Interviewer: The target is a thioredoxin family protein from Clostridium, with this sequence: MIKVSVIESIKNLIQDNKLVLLYIYSRQCSVCHALLPKIKFLLKKYPEIKLKVISIDDCTEVAGEFSIFTVPTVMLYINGKEYIRRARFISIEELDKSIERYYKIMFG

The starting design is a 65-residue minibinder: PTEEEAGAEIKKLFKELQGYIDANDVDRAIDTLNKIRKLLYEYVDDPELKKQAEGFIDILLPMNL

Modelled complex:
Amino acid sequence: MIKVSVIESIKNLIQDNKLVLLYIYSRQCSVCHALLPKIKFLLKKYPEIKLKVISIDDCTEVAGEFSIFTVPTVMLYINGKEYIRRARFISIEELDKSIERYYKIMFG
Amino acid sequence: PTEEEAGAEIKKLFKELQGYIDANDVDRAIDTLNKIRKLLYEYVDDPELKKQAEGFIDILLPMNL
Repeated sequence: MIKVSVIESIKNLIQDNKLVLLYIYSRQCSVCHALLPKIKFLLKKYPEIKLKVISIDDCTEVAGEFSIFTVPTVMLYINGKEYIRRARFISIEELDKSIERYYKIMFG
Repeated sequence: PTEEEAGAEIKKLFKELQGYIDANDVDRAIDTLNKIRKLLYEYVDDPELKKQAEGFIDILLPMNL
């Protein structure tokens, strides 16, 4: 029986979906906990985007695999490729503008 | 428009789209692709034209960086 690692599971999600937004946090990051509800509210505008919330505490290999240097980190994958990366001090307004342009290319 | 008229407009818009891509005018390219999609969704059920329009997504995504 072959077990799917956390890393492989994330990579499969990225490959199996047109748009995936990864949200990387740690449990002791208060800024991360305050920002996540705002990310969820933003994504109501973009129903085709799958949100995956990942605690670096649960899988330290995520930092190396995805080049995570700080939390929070937000990444948008489109057709398996990274197009957005924002970290540390994340402006919802700037993130929204960037997502909107890619979403318009994908869906109009 | 009739389906025939919409098809002719789509072919014209594909030519314009390629022109905007060649000129690196990403904003007009995105707008033109979306005009094509609207006509395909509303007036023309042609799988080959839909596939052609989807092909431009892979061109435009890296241009939007």

How does it sit on the target?

Designer: Its second and third helices cover the end of the target's C-terminal helix. Binder residues D27 and D31 form salt bridges with target R101 and K104, while N34 and R37 hydrogen-bond to the target backbone. The binder's I30, L60, L61 and N64 gather around target I105. All structures here are computed, and each effect comes from comparing the scores of predicted interfaces, not from measurement.

Interviewer: What does R37→L do to the binder?

Designer: R37, in helix 2, hydrogen-bonds to the backbone of target I105 and M106. With leucine, predicted affinity decreases sharply, and the binder cannot be placed reliably. A helix end exposes carbonyl oxygens, and the likely problem is that leucine's side chain has no hydrogen bond to offer them.

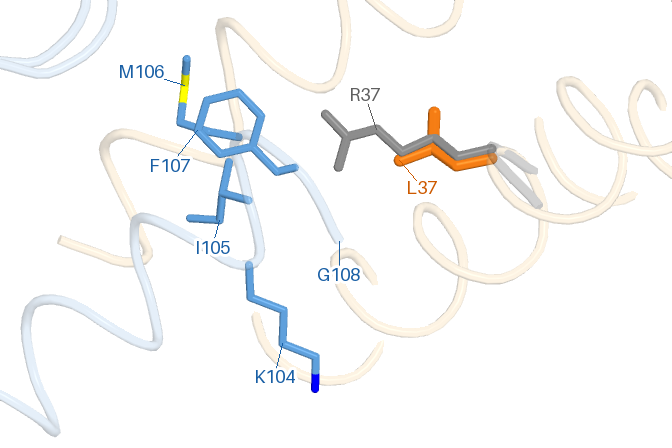
R37→L overlaid on the earlier pose near target I105 and M106, with the old side chain gray, the new one orange and target residues blue. The close-ups each come from a single predicted structure, whose polar contacts are dashed; the text goes by what most predictions agree on, which may be fewer bonds.

Interviewer: And D27→E/L61→F?

Designer: D27 pairs with target R101, and L61 nestles among target I78, Y83, Y102, I105 and M106. This mutant is a far poorer predicted binder, with no dependable pose. The ring may crowd that patch, or the longer acid may misplace the salt bridge; the effects can't be separated.

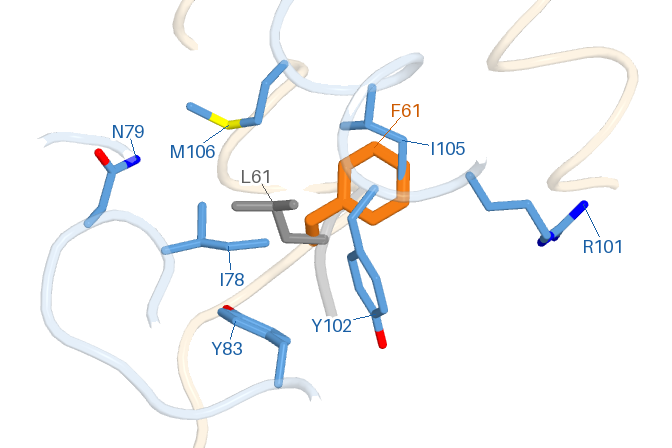
L61→F overlaid on the earlier pose, among target I78, Y83, Y102, I105 and M106.

Interviewer: What about N64→I?

Designer: N64, in helix 3, hydrogen-bonds to target R101 and lies against R101, Y102 and I105. Isoleucine is far inferior by the score, and the pose becomes uncertain. Added hydrophobicity apparently cannot replace the amide's hydrogen bond.

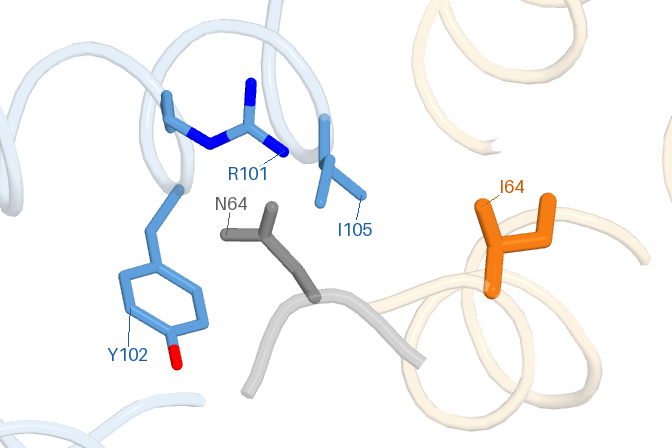
N64→I overlaid on the earlier pose beside target R101, Y102 and I105.

Interviewer: Next door, how does L65→Q fare?

Designer: L65, the binder's terminal residue, only grazes target Y83 and Y102. Predicted affinity increases greatly, and this mutant replaces the start as the current lead. Glutamine settles against Y83. A long polar side chain probably suits this edge, where it can touch the ring while keeping its tip in water.

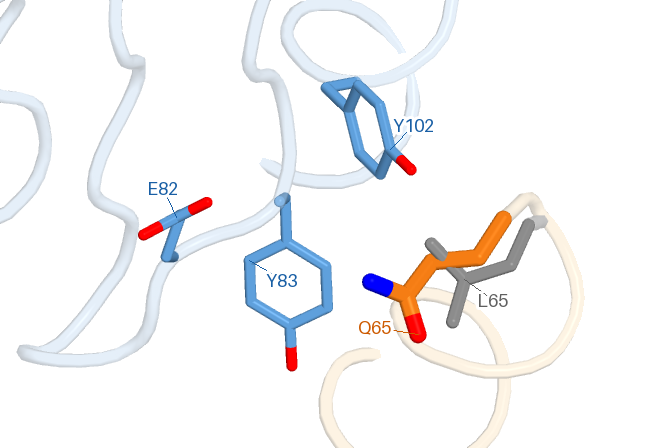
L65→Q with target E82, Y83 and Y102.

Interviewer: On that background, what comes of L33→D/P62→W?

Designer: L33 lightly touches target I105, as P62 does target Y83. The pair makes a poorer predicted binder than the current lead. Neither new residue keeps a steady contact, and binder R37 loses a bond that the lead makes to the backbone of target K104. A charge beside the hydrophobic patch may be unwelcome, though tryptophan could share the blame.

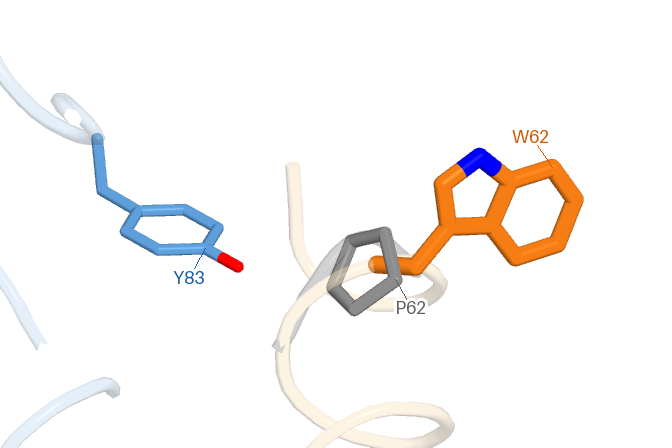
P62→W beside target Y83.

Interviewer: What if position 65 changes again, with Q65→V?

Designer: Q65 rests against target Y83. With valine, predicted affinity decreases. The Y83 contact goes, although the binder gains backbone hydrogen bonds from V65 to target R101 and from N64 to target Y102. Both leucine and valine trail glutamine, which suggests a preference for polarity here.

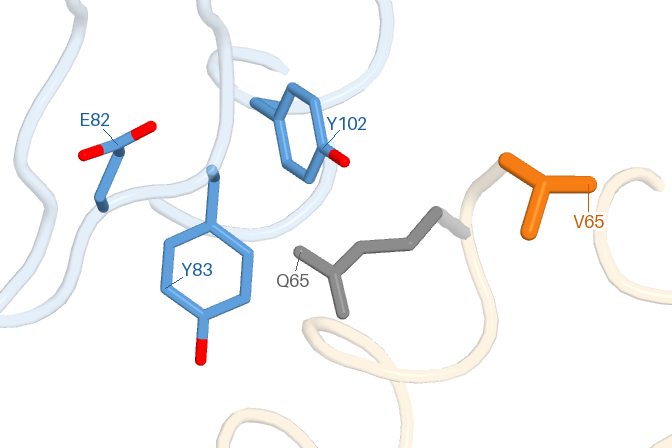
Q65→V with target E82, Y83 and Y102.

Interviewer: And I57→L?

Designer: I57, in helix 3, just brushes target I105 and M106. The mutant is far inferior by the score. Leucine presses more fully against both, and Q65 gains a backbone hydrogen bond to target Y102, but R37 loses its bond to the backbone of target K104. That loss may matter, yet the contacts don't explain so large a drop.

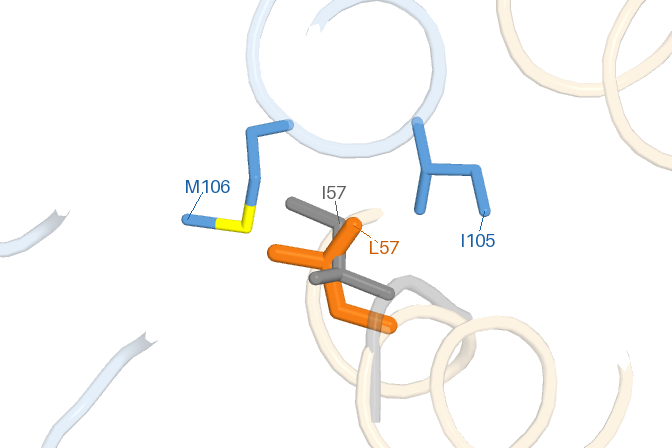
I57→L beside target I105 and M106.

Interviewer: How about L33→M/L60→M?

Designer: Both leucines meet target I105, L60 firmly and L33 only marginally. Predicted affinity decreases steeply, and no trustworthy pose emerges. Flexible methionines may define the surface around I105 less well, but neither mutation is seen alone.

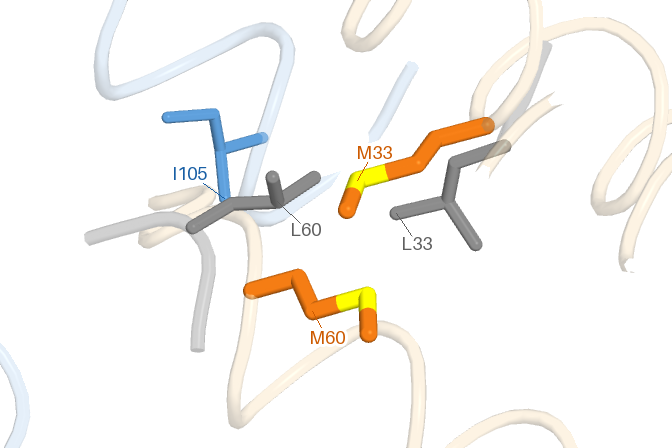
L33→M/L60→M overlaid on the earlier pose around target I105.

Interviewer: What happens with R37→M?

Designer: In the current lead, R37 bonds to the backbone of target K104, I105 and M106. Methionine gives a much poorer predicted binder. It finds no lasting contact, and binder N34 also loses its bond to the K104 backbone. As with leucine, the missing ingredient seems to be arginine's charged, hydrogen-donating tip.

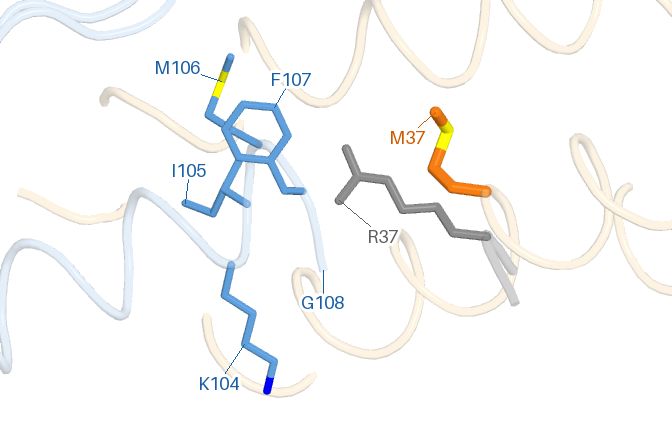
R37→M with target residues K104 through G108.

Interviewer: And N64→L?

Designer: N64 still bonds to target R101 and touches Y102 and I105. By the score, the mutant is greatly inferior, and its placement is unreliable. Leucine is close to asparagine in shape, so the lost polar group is the likelier cause.

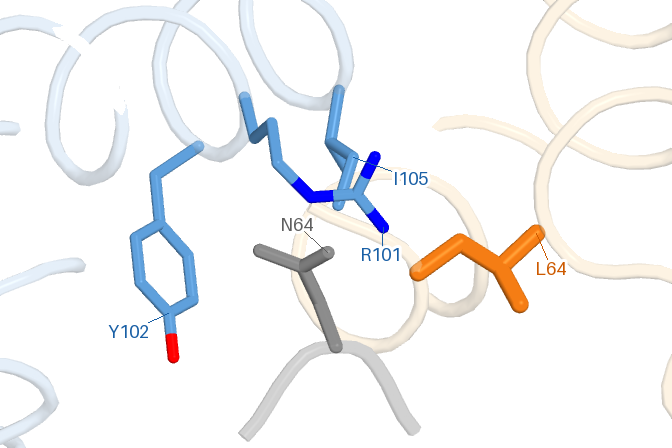
N64→L overlaid on the earlier pose beside target R101, Y102 and I105.

Interviewer: What does N34→A/Y41→R do?

Designer: N34 bonds to the backbone of target K104 and lies against G108, while Y41 has no regular partner on the target. Predicted affinity increases, and both mutations join Q65 in the current lead. A34 keeps only the G108 contact, R41 hydrogen-bonds to the G108 backbone, and Q65 gains a bond to the backbone of target E82. A second arginine plausibly suits the oxygen-rich end of the target chain, though the gain belongs to the pair.

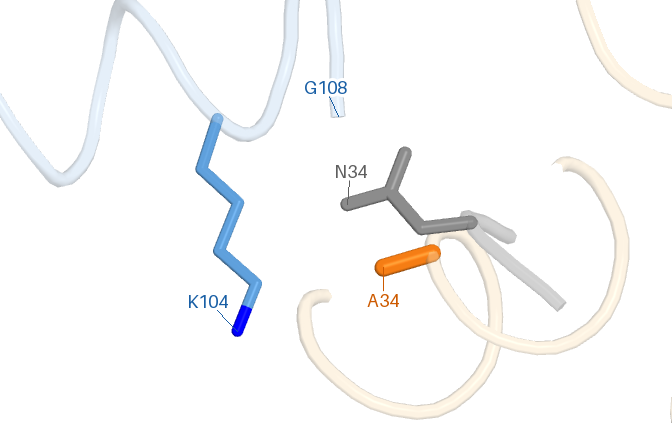
N34→A with target K104 and G108.

Interviewer: From there, what about D31→R/R41→H?

Designer: D31 forms the salt bridge with target K104, and R41 has its bond to target G108. This is a poorer predicted binder. Neither replacement holds on to the target. Arginine at 31 would face a like charge, and histidine is probably too short to reach G108, so either could contribute.

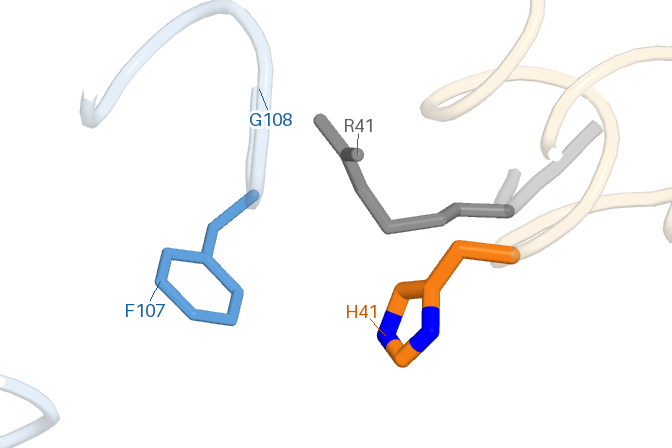
R41→H near target F107 and G108.

Interviewer: How does L33→N fare?

Designer: L33 makes only glancing contact with target I105. Predicted affinity decreases a great deal. N33 has no stable contact, the binder shifts, and the bonds from R37 to the target's I105 backbone and from Q65 to its E82 backbone disappear. Leucine may support the binder's own helix packing, which would fit the losses in the mutants carrying aspartate or methionine here.

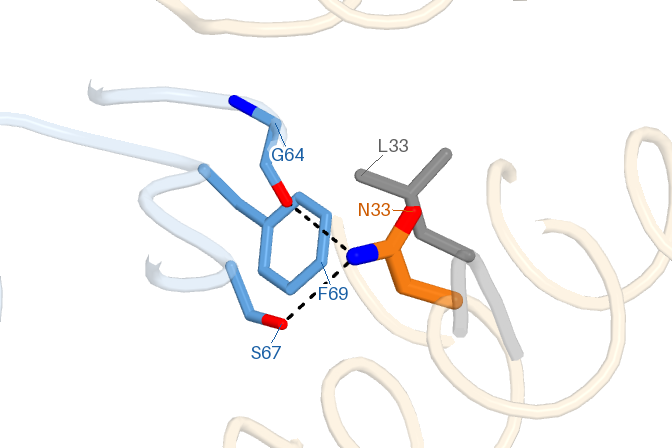
L33→N, with the old binder overlaid on the new pose, near target G64, S67 and F69.

Interviewer: And P62→E?

Designer: P62, in helix 3, skims target Y83. The mutant is superior by the score and becomes the current lead. Glutamate forms a salt bridge with target K81 and a hydrogen bond to Y83. Its carboxylate seems well matched to this lysine and tyrosine, offering a pairing that neither proline nor tryptophan can.

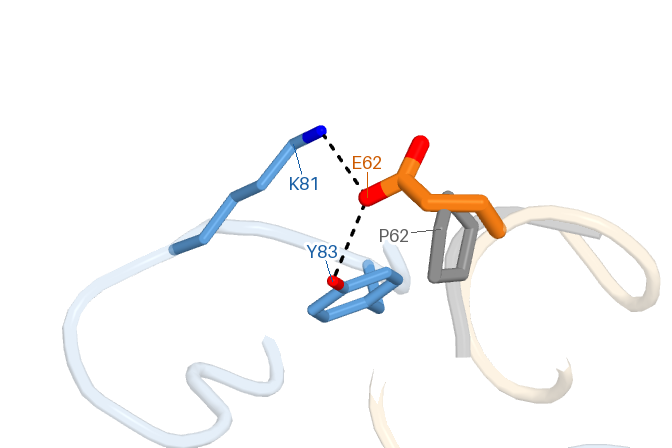
P62→E with target K81 and Y83.

Interviewer: What comes of I30→F/R41→Y?

Designer: I30 sits against target K104 and I105, and R41 bonds to the target's G108 backbone. The result is a far poorer predicted binder. F30 keeps the same neighbours, but Y41 disengages, D31 loses its salt bridge, and R37 loses its bonds to the K104 and G108 backbone. New packing of R37 against target F107 and E62 against target Y83 doesn't compensate. The bulkier ring at 30 may displace helix 2, though its effect is mixed with the loss of R41.

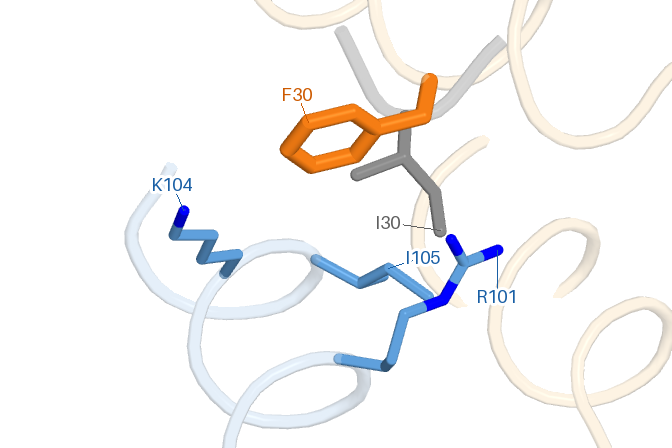
I30→F with target R101, K104 and I105.

Interviewer: How about V26→E/R37→M?

Designer: V26 hardly reaches target R101, while R37 now bonds to the backbone of target K104, I105, M106 and G108. Predicted affinity decreases heavily, leaving no credible pose. Since R37→M alone is very costly in an earlier lead, it probably suffices here, and the effect of E26 stays unknown.

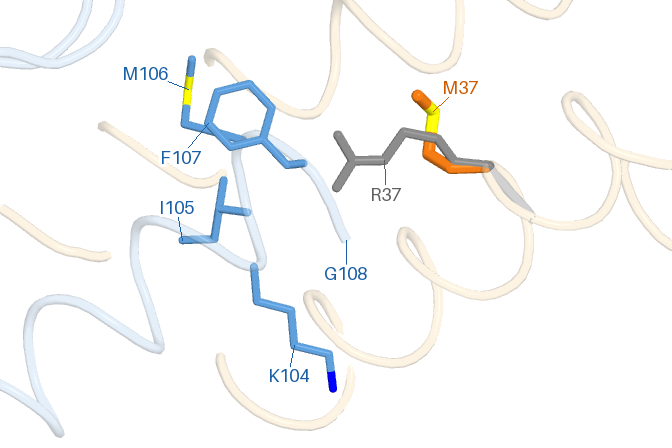
R37→M overlaid on the earlier pose, with target K104 through G108.

Interviewer: What does N64→L do in this lead?

Designer: N64 has the same hydrogen bond to target R101 and the same contacts with Y102 and I105. Again the mutant is far inferior by the score, with its position unresolved. The bonds added by R41 and E62 apparently cannot cover for the missing amide.

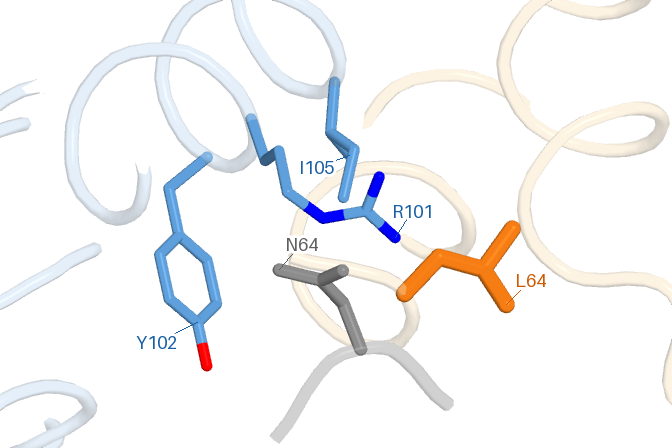
N64→L overlaid on the current lead's pose, with target R101, Y102 and I105.

Interviewer: And N64→V?

Designer: That replaces the same asparagine against target R101, Y102 and I105. Valine makes a much poorer predicted binder, with no convincing placement. Isoleucine, leucine and valine differ in size or branching yet fare alike, pointing to the hydrogen bond that none of their side chains can make.

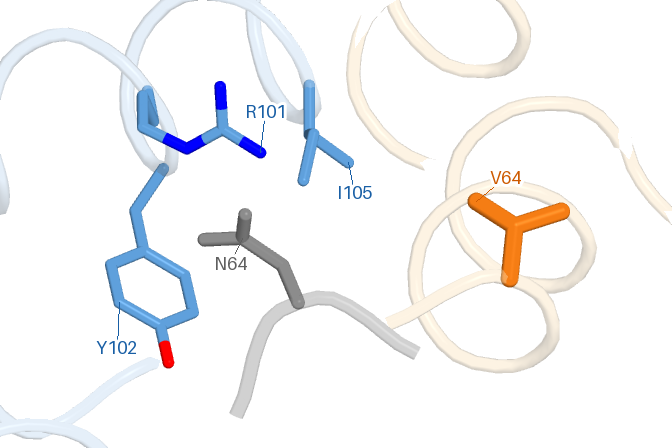
N64→V overlaid on the earlier pose beside target R101, Y102 and I105.

Interviewer: Which design ranks highest overall?

Designer: The one carrying N34→A/Y41→R/P62→E/L65→Q. It is a far better predicted binder than the start, and its interface is modelled with confidence. Its sequence is: PTEEEAGAEIKKLFKELQGYIDANDVDRAIDTLAKIRKLLREYVDDPELKKQAEGFIDILLEMNQ

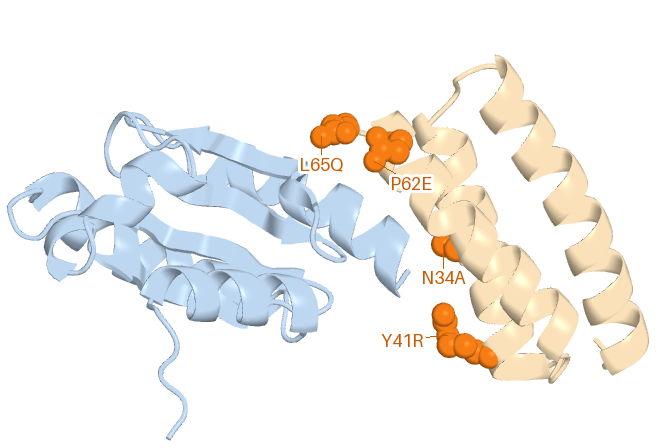
The whole final complex, with the target pale blue, the binder pale orange and the side chains that differ from the start as orange spheres.

Interviewer: So what does this target want from a binder?

Designer: The predictions favor an aliphatic centre with specific polar contacts around it. Binder I30, L60 and L61 cover target I105, with L61 reaching the wider hydrophobic patch, and L33 and I57 are best kept despite their light contact. Arginine at 37 should meet the backbone at the end of the target helix, and asparagine at 64 should meet target R101.

Around the rim, they favor acids at binder positions 27, 31 and 62, facing target R101, K104 and K81. They also favor glutamine at 65 against target Y83, and arginine at 41 together with alanine at 34 near target G108. They argue against hydrophobic replacements at 37, 64 or 65 and a polar residue at 33. Less certainly, because those mutations come in pairs, they disfavor aromatic rings at 30 or 61 and a positive charge at 31.